# Side-chain swaps in a minibinder against gamma-interferon-inducible lysosomal thiol reductase

The target is gamma-interferon-inducible lysosomal thiol reductase from Carassius auratus.

Target sequence: MFVNSCKYPPSQWCDSRDIAAQCGVLEQCMKFNASPVTVSLYYESLCPGCREFLVSQLVPTFIMLSDIMNIELVPYGNAQEKDDQGNYTFICQHGEDECRGNMIETCLLKALGPKAIPVIFCMESGADVLKAAQPCLGVYFPDTTWDSVMKCVTGDEGNKLMHQNALKTNALKPPHEYVPWITINGEHTDDLQDKATNSLFNLVCSLYKGEKPAACGQGLKKRTNSYCMN

Starting binder sequence: GKKLTPEEERKVQEKYELKKEFKKWQKKLMKAVFEYHDKEKAGDKKEAKRLKELAKLIFKYIAILLYLDIKILMV

Modelled complex:
Amino acid sequence: MFVNSCKYPPSQWCDSRDIAAQCGVLEQCMKFNASPVTVSLYYESLCPGCREFLVSQLVPTFIMLSDIMNIELVPYGNAQEKDDQGNYTFICQHGEDECRGNMIETCLLKALGPKAIPVIFCMESGADVLKAAQPCLGVYFPDTTWDSVMKCVTGDEGNKLMHQNALKTNALKPPHEYVPWITINGEHTDDLQDKATNSLFNLVCSLYKGEKPAACGQGLKKRTNSYCMN
Amino acid sequence: GKKLTPEEERKVQEKYELKKEFKKWQKKLMKAVFEYHDKEKAGDKKEAKRLKELAKLIFKYIAILLYLDIKILMV
Repeated sequence: MFVNSCKYPPSQWCDSRDIAAQCGVLEQCMKFNASPVTVSLYYESLCPGCREFLVSQLVPTFIMLSDIMNIELVPYGNAQEKDDQGNYTFICQHGEDECRGNMIETCLLKALGPKAIPVIFCMESGADVLKAAQPCLGVYFPDTTWDSVMKCVTGDEGNKLMHQNALKTNALKPPHEYVPWITINGEHTDDLQDKATNSLFNLVCSLYKGEKPAACGQGLKKRTNSYCMN
Repeated sequence: GKKLTPEEERKVQEKYELKKEFKKWQKKLMKAVFEYHDKEKAGDKKEAKRLKELAKLIFKYIAILLYLDIKILMV
């Protein structure tokens, strides 16, 4: 179930300008003539495997292929939620620091959308994800104050946003069995998971149905001068 | 018993060296990021700006290293 305004399956996103706009892919449809490949990462902020995938696969791939792919980050992972009359508390697999990291990254995503990606990469690259958050934000987006992010993190907005992450994670089909849990255009299979962790870059290039950007490969930049056609 | 060809051994070594280089520059990134933060808090705007641009440059270099690793065939 989508929680945004897009109600259409990815196969329809470039069918009309109105659909593409509602789904946030208008520029990608116009430029590359196909729906982008949506890669969703269901994760938790301190899991070593999640950190490794985000830093070595997901973000580098997005930097190179942003014209043909979208990223959805869902921080929550193996957390548990207690509902106290609409106020939620969370228990995270790697302790309270992981809950805090999940919340910071969630609030960054809300404030900056895809522009949060460099900040999250920076955080997840450091020895201490939490201590890196404010410095990382300052490097990339000095106009977005740390205080505004922390207002979200410690307030009702962050609480509701993390509940939405819990709903998204708990709605996964099949249910997630581990993290990092990767879906491609909403689908998770063992094959897709294995290919994504082996080379997300190659997977995205292979699944994109439009004209592939030059970054996708040497073979796609075929030198026609090398052939003598009849 | 699987034995690697010389070409496969070369690729394994190349990926190992890229991983080492990536880890080295990841540490340099974080050093620049935290130094930026310290200088910004201290009001040293000139040095903070230099460190911010340095951190962004290191990030681009790290992205290049990771892209190069992706393009080397797996062994």

All structures and outcomes here come from comparing computer predictions of the interface, and none is measured.

## Trial 1: I70A

I70, on the binder's second helix, rests against target F201. How does a swap to alanine compare with the starting design, which is the first reference?

Prediction: It ranks slightly higher, and I70A enters the reference. A70 still touches target F201, and its backbone hydrogen-bonds to target N202. Binder F59, A63 and Y67 gain contacts with target V59, I63 and A215, respectively, so the smaller side chain may let the helix settle closer.

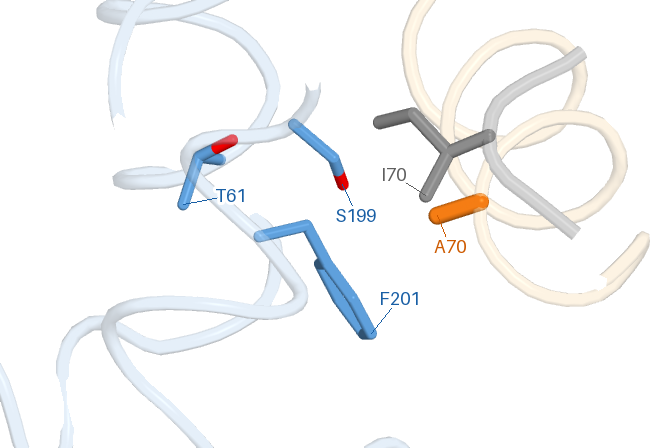
I70A with target T61, S199 and F201, showing the old side chain in gray, the new one in orange and target residues in blue. The close-ups each come from a single predicted structure, whose polar contacts are dashed; the text follows the consensus of the predictions, so the two can differ.

## Trial 2: Y67F

Binder Y67, also on the second helix, lies against target M64, F201 and A215. What happens when it loses its hydroxyl?

Prediction: The ranking hardly moves, and the reference stays. F67 keeps target M64 and F201 and trades A215 for L220. The hydroxyl seems to add little on this nonpolar patch.

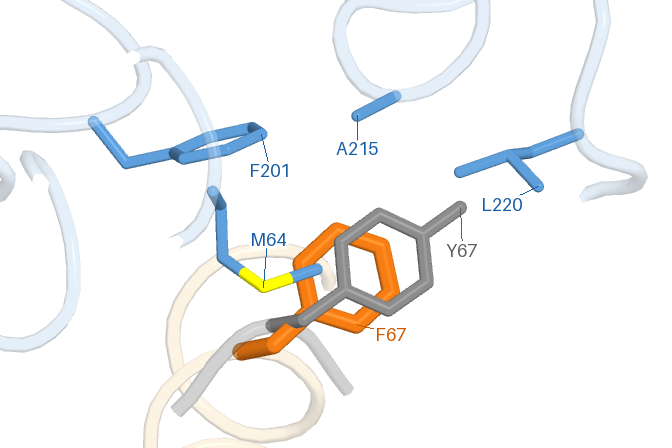
Y67F with target M64, F201, A215 and L220.

## Trial 3: V33L and Y67L

On the binder's first helix, V33 sits among target C122, P135, C136 and V139. Binder Y67 touches target M64, F201 and A215. How does leucine fare at both positions?

Prediction: The design ranks far lower, and neither swap is kept. The binder cannot be placed reliably, so there are no new contacts to interpret. One possibility is that leucine is too long for the space valine fills, though Y67L could contribute.

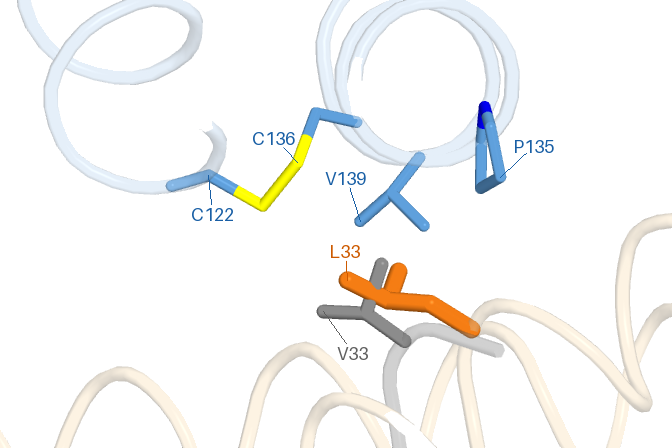
V33L with target C122, P135, C136 and V139.

## Trial 4: M30Y and V33I

Binder M30 touches target C122, S125 and G126. One helical turn away, binder V33 meets target C122, P135, C136 and V139. What follows from enlarging both?

Prediction: Predicted binding is far weaker, so the reference holds. Again no dependable arrangement of the complex emerges. Added bulk may crowd the surface around target C122, but the effects of the two swaps cannot be separated.

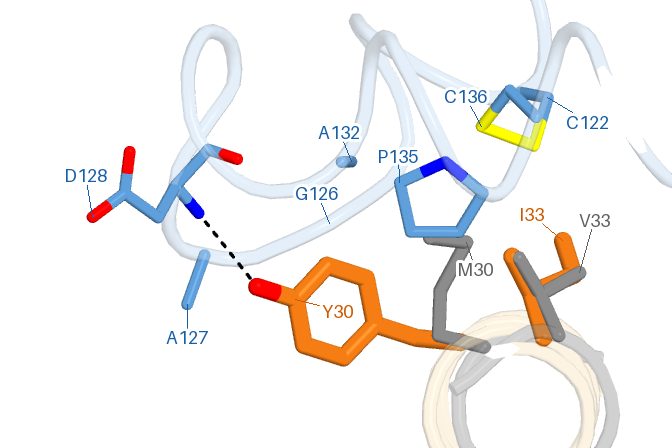
M30Y and V33I with target C122, G126, A132, P135 and C136.

## Trial 5: M30I and D38E

Binder M30 spans target C122, S125 and G126, while D38, farther along the binder's first helix, makes no lasting target contact. What do isoleucine at 30 and glutamate at 38 do?

Prediction: This variant probably ranks lower and is set aside. I30 keeps target S125 and G126 but loses C122, and E38 stays out of the interface. Contacts also appear with target Y227 and C228. Isoleucine branches near the backbone and may lack the reach of flexible methionine.

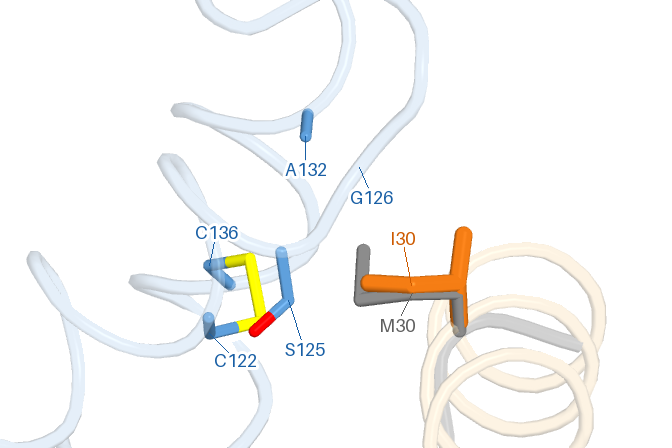
M30I with target C122, S125, G126, A132 and C136.

## Trial 6: Q26Y and M30S

Q26, on the binder's first helix, hydrogen-bonds to target S125, and binder M30 covers target C122, S125 and G126. How does the design rank with tyrosine at 26 and serine at 30?

Prediction: It ranks far lower, and both swaps are dropped. Y26 touches target S125 without the hydrogen bond, and S30 makes no stable contact. Binder A70 also loses its backbone bond to target N202. Serine is likely too short and polar to replace methionine, although either swap could be costly.

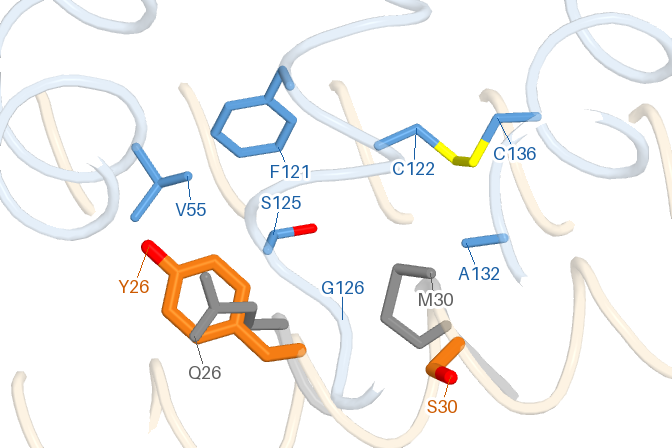
M30S and Q26Y with target V55, F121, C122, S125 and G126.

## Trial 7: F34D and L66I

Binder F34, on the first helix, lies over target K131, A132 and P135. Binder L66, on the second, meets target S56 and P60. What is the effect of aspartate at 34 with isoleucine at 66?

Prediction: Predicted binding is weaker, leaving the reference in place. I66 retains the same partners, whereas D34 loses those of the ring. The likelier cause is a short, charged side chain facing a surface suited to nonpolar packing, though F34D is not tested alone.

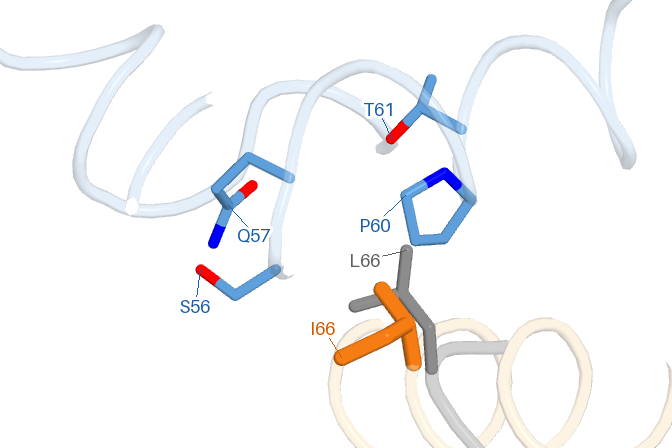
L66I with target S56, Q57, P60 and T61.

## Trial 8: Y67A

Binder Y67 contacts target M64, F201 and A215. What happens when the whole ring is removed?

Prediction: The result is about level with the reference, which is retained. A67 touches only target M64. Meanwhile the backbone of binder A70 bonds to target S199, and binder K71 reaches target Q218. These adjustments may offset the lost packing, and the ring appears dispensable.

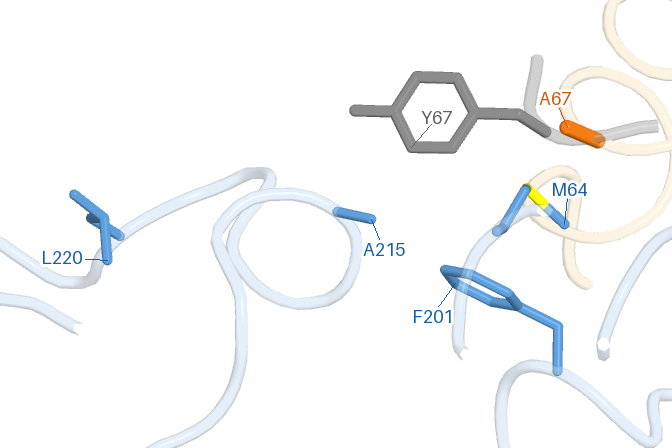
Y67A with target M64, F201, A215 and L220.

## Trial 9: A63W

A63, in the binder's second helix, touches target I63. How does the much larger tryptophan compare?

Prediction: Predicted binding is essentially unchanged, and A63 stays. W63 reaches target V59, I63 and F121, but binder F59 loses target V59 and I63. The new ring seems to take over its neighbor's packing for little net gain.

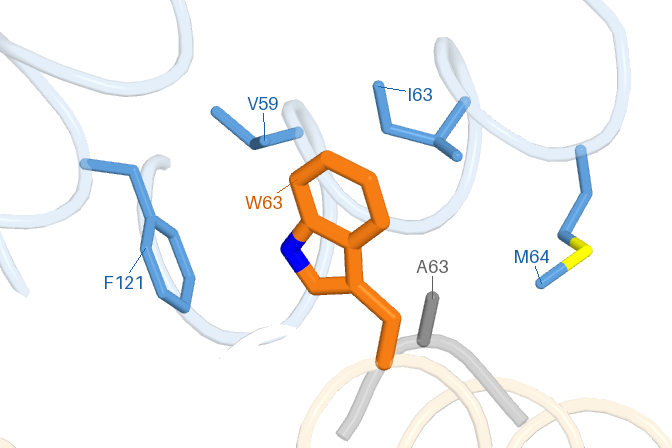
A63W with target V59, I63, M64 and F121.

## Trial 10: K11W and L29Y

In the binder's first helix, K11 has no persistent target contact and L29 only grazes target F121. What comes of tryptophan at 11 and tyrosine at 29?

Prediction: The pair ranks slightly higher and joins I70A in the reference. Y29 lies against target F121, C122 and S125 and hydrogen-bonds to target Y140, while W11 finds no regular partner. The contacts point to tyrosine, with its broad ring and polar tip, but this trial alone cannot assign the credit.

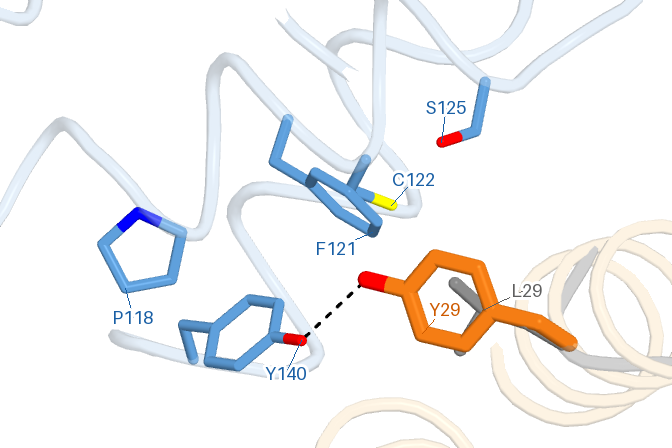
L29Y with target P118, F121, C122, S125 and Y140.

## Trial 11: K52R

Binder K52, on the second helix, leans on target V139. Does arginine, with the same charge, change the ranking?

Prediction: There is no clear change, so the reference keeps lysine. R52 hydrogen-bonds to the backbone of target G138 and V139 and touches target P142. Such bonds may gain little when they replace bonds to water.

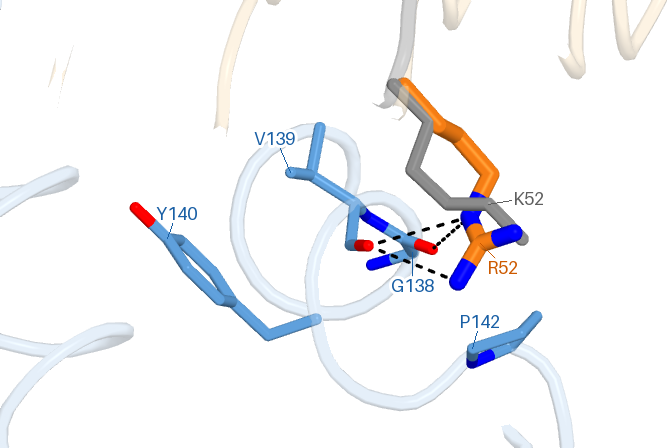
K52R with target G138, V139, Y140 and P142.

## Trial 12: H37M

H37, on the binder's first helix, sits against target Q134 and P135. How does methionine do in its place?

Prediction: The two rank about equally, and H37 remains. M37 touches the same target residues, suggesting that this position supplies packing that does not depend on histidine's polar ring.

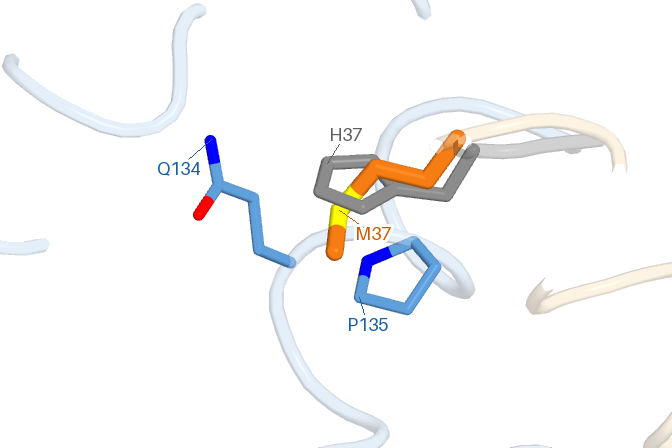
H37M with target Q134 and P135.

## Trial 13: Y29M, K71M and M74N

Binder Y29 contacts target F121, C122 and S125 and bonds to target Y140. In the current reference, binder K71 on the second helix touches target L220, and binder M74 in the following loop touches target N202. What happens with methionine at 29 and 71 and asparagine at 74?

Prediction: Predicted binding stays about the same, and none of the swaps is adopted. M29 holds only target F121. M71 meets target F201, Q218 and G219 and forms a backbone-to-backbone hydrogen bond with target L220, while N74 bonds to target N198. Gains at the binder's end may balance losses at position 29.

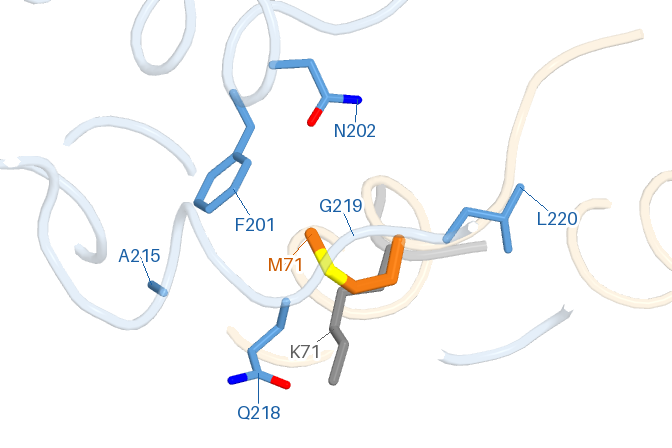
K71M with target F201, N202, A215, Q218, G219 and L220.

## Trial 14: F34D and K52L

Binder F34 covers target K131, A132 and P135, and binder K52 touches target V139. Where does aspartate at 34 with leucine at 52 place the design?

Prediction: It ranks far lower than the reference and is discarded. D34 has no lasting contact, and L52 only brushes target G138 and V139. Binder Y29, M30 and V33 lose target F121, C122 and C136, respectively, as if the first helix has loosened. Both variants carrying D34 rank lower, which casts suspicion on aspartate without isolating it.

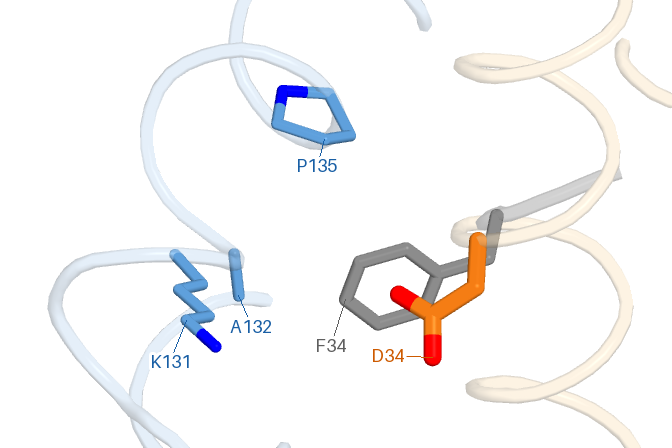
F34D with target K131, A132 and P135.

## Trial 15: Y29L

Binder Y29 rests on target F121, C122 and S125 and hydrogen-bonds to target Y140. What happens if it returns to leucine while binder W11 stays?

Prediction: Predicted binding is weaker, so Y29 is kept. L29 scarcely reaches target F121 and cannot make the side-chain hydrogen bond. This single swap shows that tyrosine contributes in its own right, probably through its longer reach and its hydroxyl.

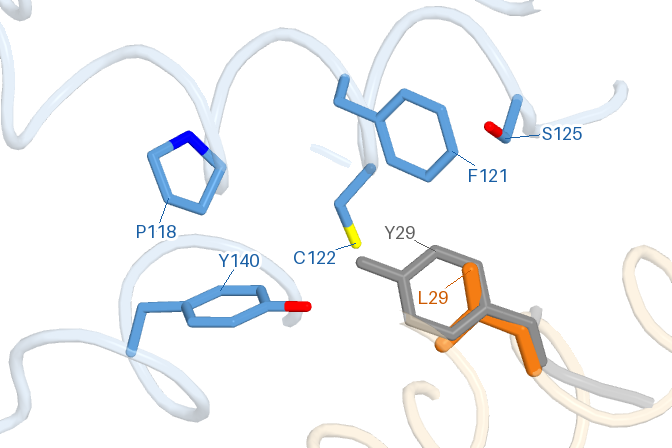
Y29L with target P118, F121, C122, S125 and Y140.

## Trial 16: F34Y, K52R and I62L

Binder F34 lies on target K131, A132 and P135. On the binder's second helix, K52 touches target V139 and I62 just skims target F121. How do tyrosine at 34, arginine at 52 and leucine at 62 fare together?

Prediction: The combination ranks higher and becomes the reference. Y34 keeps the ring's contacts and adds a hydrogen bond to the backbone of target A132. R52 bonds to the backbone of target V139 and touches target V139 and P142, and L62 settles against target F121. K52R alone made little difference, so the gain may come from the other swaps or from the combination.

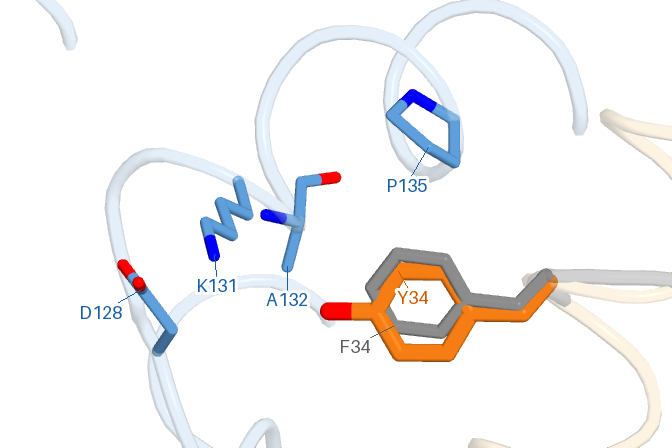
F34Y with target D128, K131, A132 and P135.

## Trial 17: Y34L and Y67F

Binder Y34 contacts target K131, A132 and P135 and bonds to the A132 backbone. Binder Y67 meets target M64, F201 and A215. What do leucine at 34 and phenylalanine at 67 change?

Prediction: The ranking is about even, and the reference stands. F67 keeps the same partners, while L34 touches only target P135. A nonpolar side chain at 34 may therefore be enough, which cautions against crediting the previous gain to the Y34 hydrogen bond.

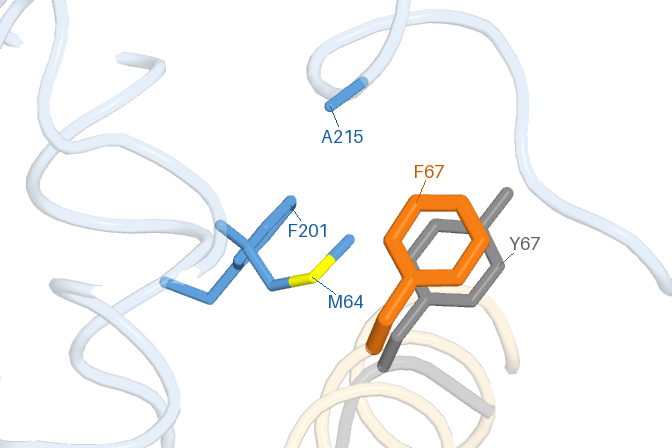
Y67F with target M64, F201 and A215.

## The highest-ranked design

The best design is that of trial 16, which carries K11W, L29Y, F34Y, K52R, I62L and I70A. It ranks far higher than the start, and its interface is predicted with confidence.

Final binder sequence: GKKLTPEEERWVQEKYELKKEFKKWQKKYMKAVYEYHDKEKAGDKKEAKRLRELAKLIFKYLAILLYLDAKILMV

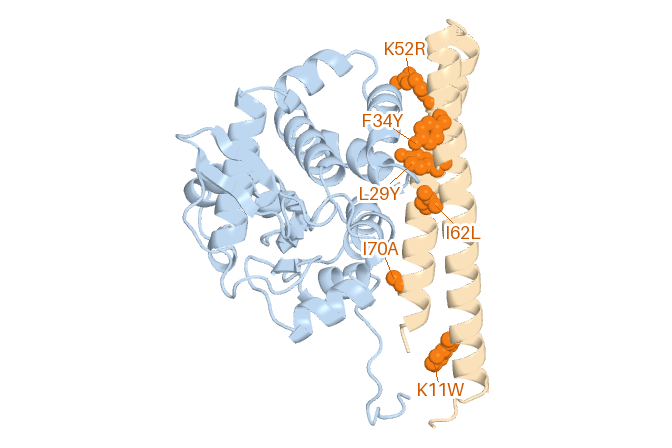
The final complex, with the target in pale blue, the binder in pale orange and side chains that differ from the start as orange spheres.

## What this target wants from a binder

On the binder's first helix, the predictions favor close packing around target C122 and P135. Tyrosine at 29 outranks leucine and reaches target F121 and Y140. Q26, M30 and V33 are best retained: glutamine for its polar tip near target S125, methionine for its flexible reach and valine for its compact shape. These reasons are inferred from paired swaps. Binder position 34 accepts phenylalanine, tyrosine or leucine against target P135, and position 37 accepts histidine or methionine.

On the second helix, the favored design sets nonpolar F59, L62, A63 and L66 against the target patch that includes V59, P60, I63, F121 and F201. Alanine is slightly preferred to isoleucine at binder position 70. Binder position 67 tolerates a ring or alanine, and either lysine or arginine suits position 52 beside target V139.

The predictions argue against aspartate at binder position 34, larger side chains at 33, and serine, tyrosine or probably isoleucine at 30, although each was tried only alongside another swap. Extra contacts alone are a poor guide, since neither tryptophan at 63 nor arginine at 52 strengthens predicted binding by itself.